Reshaping an antibody interface against a YjcQ family protein

The starting design was an antibody Fv modelled against a YjcQ family protein from Lentibacillus.

Target sequence: MGFSRRKLRYSIIKEFDKGERPTHETFGVNQEDYVKFLRELQDDGYITGITFTKTSLLGRPRPTPLGEKYVDENSPLARSYRTAKELRDWIRL

Starting design: VH: EVQLVESGGGLVKPGGSLRLSCAASGFTLSSYNMNWVRQAPGKGLEWVGRIAAKLFGSPTDYAAPVKGRFTISRDDSKNTLYLQMNSLKSEDTAVYYCTTDPLDGLPFNHFDYWGQGTLVTVSS VL: QSVLTQPPSVSGAPGQRVTISCTGSSSNFRDENGVYWYQQLPGTAPKLIIYGNSNRPSGVPDRFSASKSGPSASLAITGLQAEDEADYYCQSYDESLDFAPVFGTGTKVTVL

Structure prediction before any mutation:
């Protein structure tokens, strides 16, 4: 099952900006892909606050200024959603 | 509804072996880090060991007093966690709990569930 | 053998405030790991009442609060009630032990 990387990035950063702690199930992606994508987001400077260990992801993630800018610049493309199903449908290819 | 149910406890002589089971329902066991925690009668809580979620490759770690004698494993098809205890000693006498990891971090949120425990008594 | 130190017991009358200290080392009390508190009622499994230093799970009364400063953490119970009589354990993760869980020695709270 494919997903839009751009929409997933937006959704993850937005949830962290709200103070939420979404899981891979929130976005309908497998856990390995979710964790890999989180690492990419942090390495690329969109989020911060995660320490990756061999058995855990520690800390409380939050957007960086770059992440905040990305969400602001992409907000006209986003749709309001109230359910996990609506979110998953939106991010799928 | 999330549930953890331990079984397999009982009386065993020093040097003996015992296998504990922890049947999980309401969540996929392999998606979470899982712990065994024990409590000797009238004593405090003591961490025994951990198996990490499948995404981390399911590495196991053990407390020093049990390392080399205890083995944690998981059967994903049965959604069941195991603790194999070998070379048992009197100081292993305790109620054994299987627990989730309450760590406030990703990809997990503070997920706190404990079974009701199973008693292991190691006595001559 | 890593452990977190707690007083063996504390007591208070109904309505009073009691506090329970929890002392560890710098490797136990990293900010990323947090400190966790459990309540264990007699004959039952422990129940999480504080996670990540100071957060309460849903359903835990706000008369339970906690804080952490350096190698020390504290749980406070205000408006002490008879049902608060239990054993309380702090828990952390020890970086020097590959983030293994470490429990406190436990504190019995008695309501007078």

Binder residues carry the prefix H: (heavy chain) or L: (light chain), target residues carry none, and numbering is sequential along each chain. All structures and binding outcomes were computational estimates, and none was measured.

The Fv gathered around the target loop from Thr53 to Pro61. H:Phe56 lay along Lys54 to Leu57, H:Ala52 and H:Asn33 met Thr55, and H:Leu103, L:Glu32 and L:Phe99 surrounded Leu58. H:Leu106 sat among Phe16, Leu57 and Pro61, while H:Asp104 formed salt bridges with Arg21 and Arg60. H:Ser31, H:Leu55 and H:Pro107 faced the helix bearing Gln31 and Val35.

(1) The variant with valine in place of H:Phe56 and serine in place of H:Gly105 was predicted to bind far worse. The phenylalanine had covered four loop residues, and the glycine had grazed Arg21, Leu57 and Gly59. The variant could not be placed reliably, so lost ring contact and crowding by serine were only possible explanations. The starting sequence remained the working design.

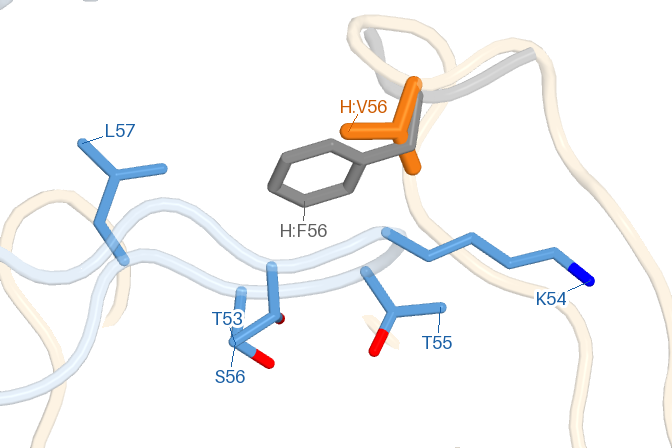
Valine in place of H:Phe56 beside Thr53 to Leu57, with the old side chain gray, the new one orange and target residues blue. Dashes in these pictures mark polar contacts in a single prediction; the discussion ignores those that don't recur across predictions.

(2) With the working design as the baseline, tyrosine in place of H:Ser31 kept predicted affinity about level. A backbone hydrogen bond to Gln31 gave way to a glancing contact, and the ring found no surface to rest on. Serine stayed.

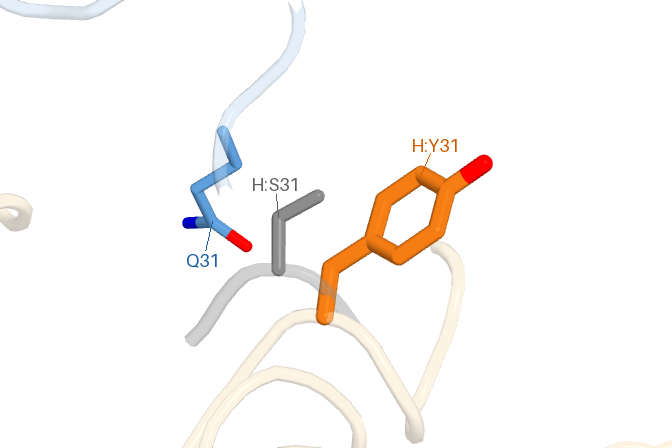
Tyrosine in place of H:Ser31, beside Gln31.

(3) Aspartate in place of H:Ser31: essentially no change in predicted binding. The hydrogen bond to Gln31 persisted, as a backbone interaction can when a side chain is replaced. The added charge found no partner and was not kept.

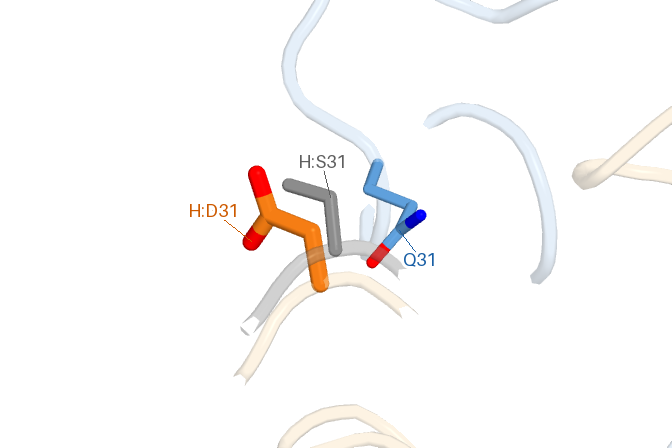
Aspartate in place of H:Ser31, beside Gln31.

(4) The variant with valine in place of L:Glu32 roughly matched the working design in predicted binding. Both side chains leaned on Leu58, suggesting that this contact needed no charge. Glutamate was retained.

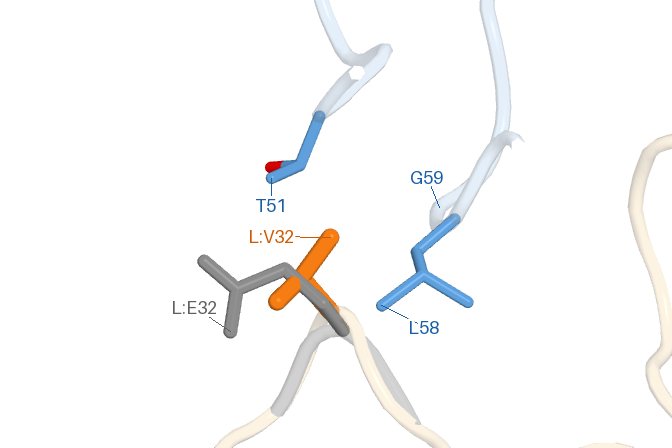
Valine in place of L:Glu32, near Thr51, Leu58 and Gly59.

(5) Applied to this binder, serine in place of L:Phe99 was predicted to be about neutral. The ring had rested against Thr53 and Leu58, whereas serine only brushed Leu58, so that packing apparently contributed little. The change was set aside.

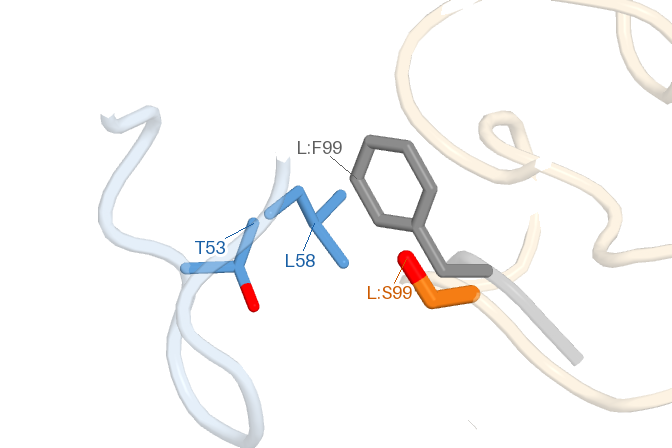
Serine in place of L:Phe99, near Thr53 and Leu58.

(6) The variant with isoleucine in place of H:Leu106 was expected to bind about equally well. Isoleucine preserved the contacts with Phe16, Leu57 and Pro61 and the backbone hydrogen bond to Leu57. It also reached Leu38, while L:Glu32 left Leu58. This nonpolar patch seemed to accept either isomer, and leucine stayed.

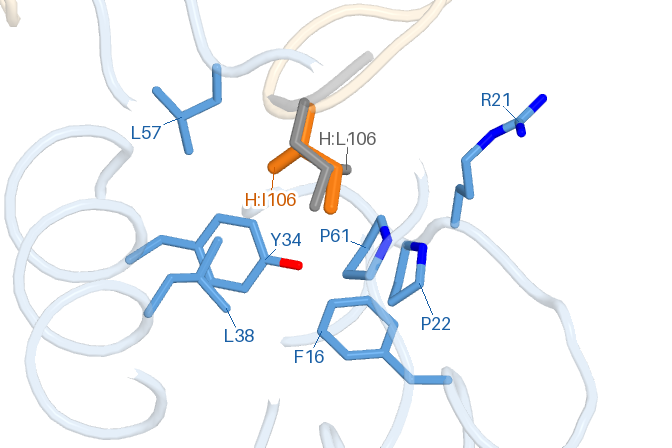
Isoleucine in place of H:Leu106, among Phe16, Leu38, Leu57 and Pro61.

(7) Relative to the working design, valine in place of H:Phe56 with arginine in place of L:Glu32 sharply lowered predicted affinity. No dependable model showed what became of their contacts with Lys54 to Leu58. Both steep declines so far shared H:Val56, which cast suspicion on it, although it was never tested alone. Both changes were dropped.

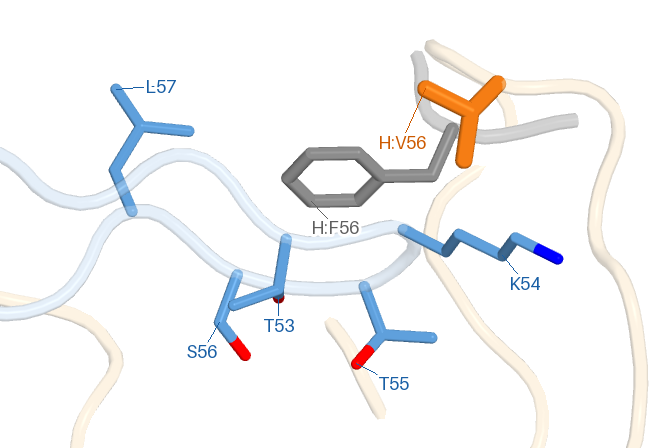
Valine in place of H:Phe56 near Thr53 to Leu57, with the variant laid onto the earlier design's pose.

(8) Tyrosine in place of H:Phe56 and aspartate in place of L:Glu32: much the same predicted binding. Tyrosine covered Lys54 to Leu57 as phenylalanine had, consistent with a flat ring suiting that stretch. The shorter acid touched Gly59 instead of Leu58. Neither change was adopted.

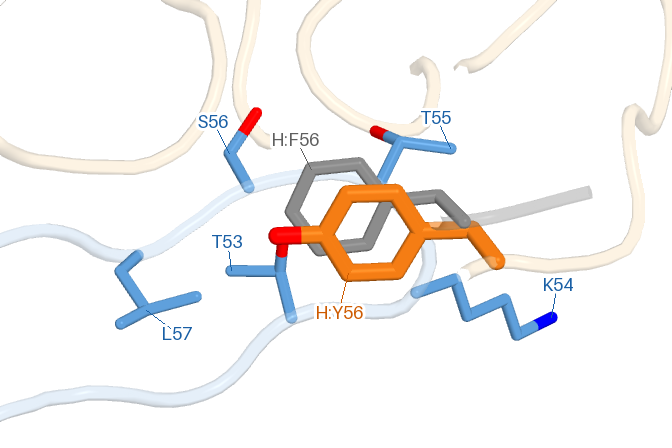
Tyrosine in place of H:Phe56, beside Thr53 to Leu57.

(9) The variant with methionine in place of H:Leu106 stood about level with the working design in computed binding. The flexible side chain kept leucine's contacts and added Leu38 and Ile50. Elsewhere, L:Asp98 met Lys54 and H:Asp104 lost its salt bridge to Arg60. Gains and losses may have cancelled, and leucine again stayed.

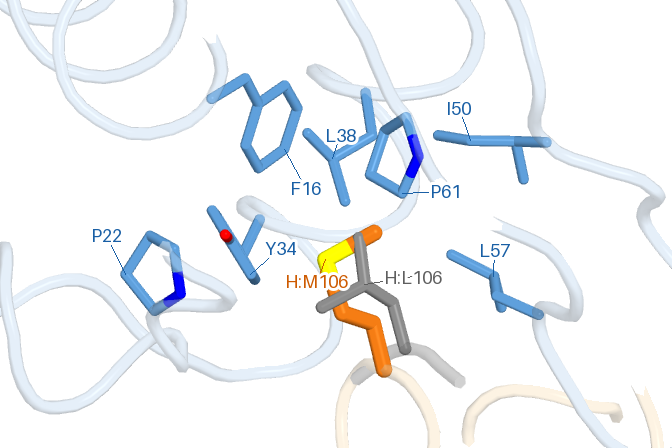
Methionine in place of H:Leu106, among Phe16, Leu38, Ile50, Leu57 and Pro61.

(10) Valine in place of H:Leu55 was predicted to benefit binding. It held leucine's contacts with Gln31 and Val35 and added Glu32, while H:Leu106 reached Leu38 and H:Pro107 reached Tyr34. The shorter side chain may have let the binder settle closer to the helix. This variant became the working design.

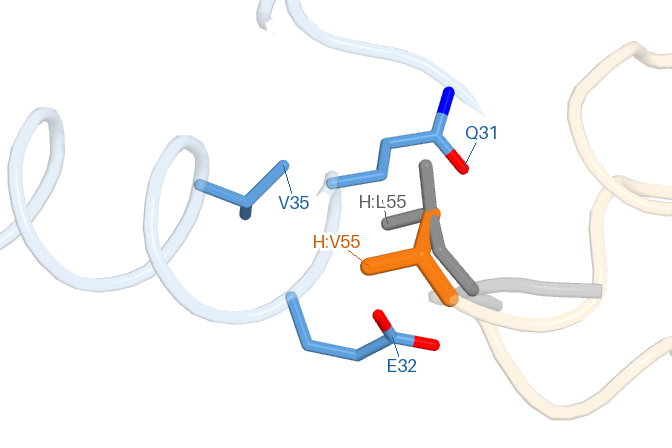
Valine in place of H:Leu55, beside Gln31, Glu32 and Val35.

(11) The variant with lysine in place of H:Ala52 was predicted to bind far worse. Alanine had simply rested on Thr55, and lysine added hydrogen bonds to Thr55 and Ser56. However, H:Asn33 lost its bond to the Thr55 backbone, and H:Phe56 lost Lys54. Fitting a long, charged side chain here probably cost more than the new bonds repaid. Alanine was retained.

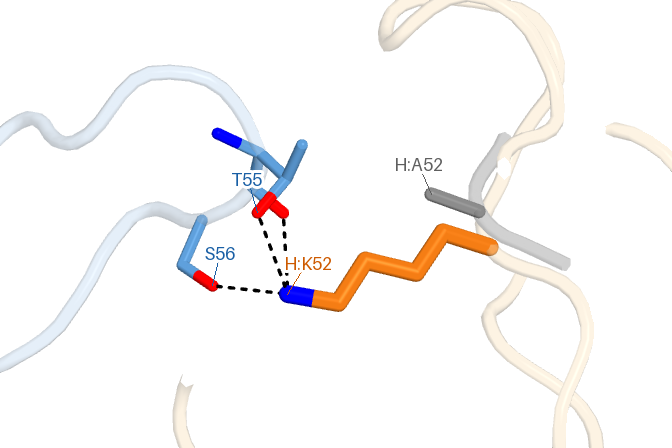
Lysine in place of H:Ala52, beside Thr55 and Ser56.

(12) Against the working design, aspartate in place of H:Ser31 with glycine in place of L:Glu32 left predicted affinity near baseline. Aspartate preserved the backbone bond to Gln31. The glutamate had by now been hydrogen bonding to Thr51 and touching Gly59, whereas glycine only skimmed Leu58, and H:Leu106 also lost Leu38. These contacts appeared dispensable, and neither change was kept.

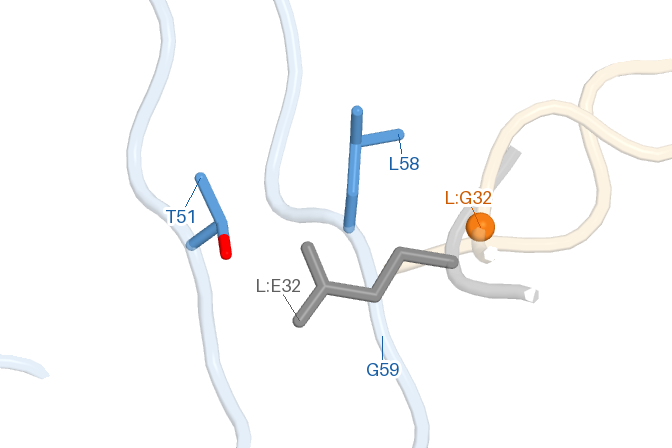
Glycine in place of L:Glu32, near Thr51, Leu58 and Gly59.

(13) Valine in place of H:Leu106 and asparagine in place of H:Pro107: a better predicted binder, in a shifted pose. H:Val106 left leucine's nonpolar patch for Gln31, and H:Asn107 met Thr23 instead of proline's partners Gln31, Tyr34, Val35 and Leu57. H:Gly105 took over the backbone bond with Leu57, while H:Phe108 gained contact with Leu38 and a backbone hydrogen bond to Arg21. Removing proline's constraint may have let the binder's loop rearrange, but neither change was isolated. Both entered the working design.

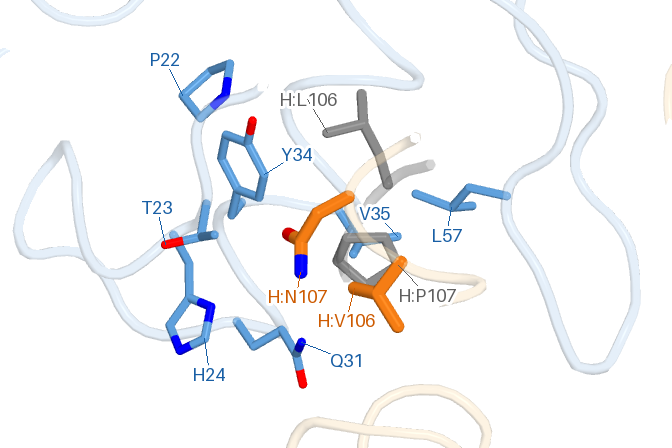
Valine in place of H:Leu106 and asparagine in place of H:Pro107, near Thr23, Gln31, Tyr34, Val35 and Leu57.

(14) The variant with leucine in place of H:Phe56 underperformed the working design in predicted binding. Leucine held Thr55 and Ser56 but lost Lys54 and Leu57, and H:Val106 lost Gln31. Hydrophobicity alone seemed insufficient where an aromatic ring had spanned all four residues. Phenylalanine stayed.

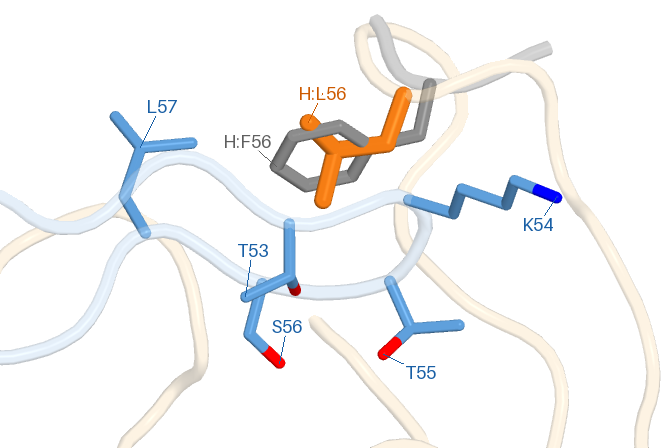
Leucine in place of H:Phe56, beside Thr53 to Leu57.

(15) Applied to the current binder, tyrosine in place of H:Ser31 was predicted to improve binding. It kept serine's backbone bond to Gln31 and added packing against His24 and Gln31. The same change had been neutral in variant 2, so the intervening shift in pose had plausibly brought His24 within reach. Tyrosine was carried forward.

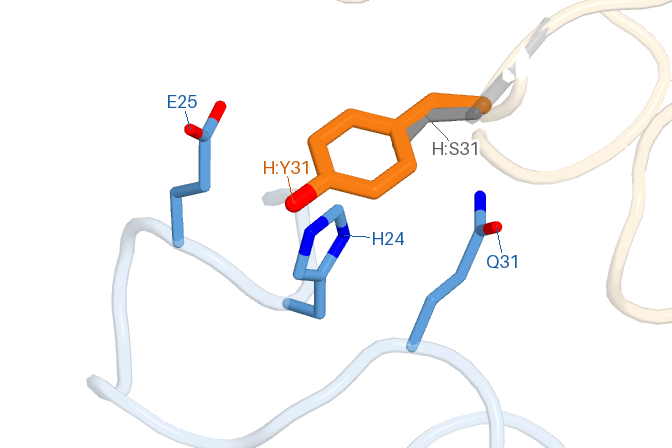
Tyrosine in place of H:Ser31, near His24, Glu25 and Gln31.

(16) The variant with tyrosine in place of H:Leu103 and arginine in place of H:Phe108 was expected to bind worse. Tyrosine kept the Leu58 contact, but arginine merely grazed Thr23, whereas phenylalanine had nestled among Leu38, Ile50, Leu57 and Pro61. H:Val106 moved from Gln31 to Ile50 and Leu57, H:Gly105 traded its Leu57 bond for one to Arg21, and L:Phe99 lost Thr53. A charge probably suited the nonpolar patch poorly, though the two changes were not separated. Both were discarded.

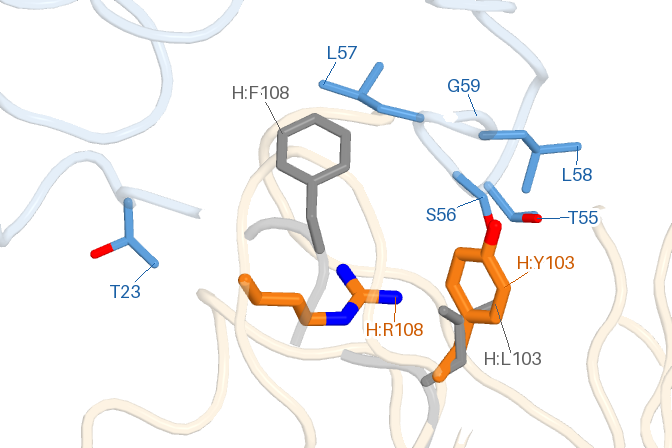
Arginine in place of H:Phe108 and tyrosine in place of H:Leu103 near Thr23 and Thr55 to Gly59, with the old binder laid onto the new pose.

The best design was variant 15, which carried H:Tyr31, H:Val55, H:Val106 and H:Asn107 and was predicted to bind far better than the start, with a confidently modelled interface.

Final design: VH: EVQLVESGGGLVKPGGSLRLSCAASGFTLSYYNMNWVRQAPGKGLEWVGRIAAKVFGSPTDYAAPVKGRFTISRDDSKNTLYLQMNSLKSEDTAVYYCTTDPLDGVNFNHFDYWGQGTLVTVSS VL: QSVLTQPPSVSGAPGQRVTISCTGSSSNFRDENGVYWYQQLPGTAPKLIIYGNSNRPSGVPDRFSASKSGPSASLAITGLQAEDEADYYCQSYDESLDFAPVFGTGTKVTVL

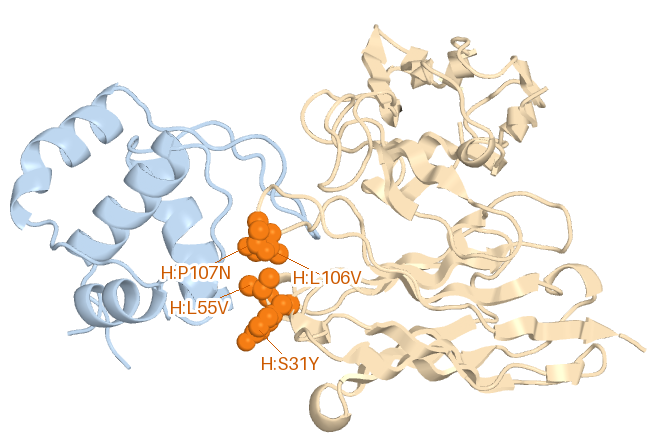
The final complex, with the target pale blue, the binder pale orange and side chains that differ from the start as orange spheres.

Along the target loop, the predictions favored an aromatic ring at H:56, a small residue at H:52 that left H:Asn33 bonded to Thr55, and a backbone hydrogen bond to Leu57. Against the helices, they favored compact valine at H:55 and, in the shifted pose, tyrosine at H:31. That pose came with the pairing of H:Val106 and H:Asn107, and in it H:Phe108 supplied the nonpolar side chain for Leu38, Ile50, Leu57 and Pro61. Positions L:32 and L:99 tolerated smaller residues without gain. The predictions argued against aliphatic residues at H:56, a long charged residue at H:52 and, less certainly, a charge at H:108. Extra contacts alone did not ensure better predicted binding, particularly when existing polar bonds were lost.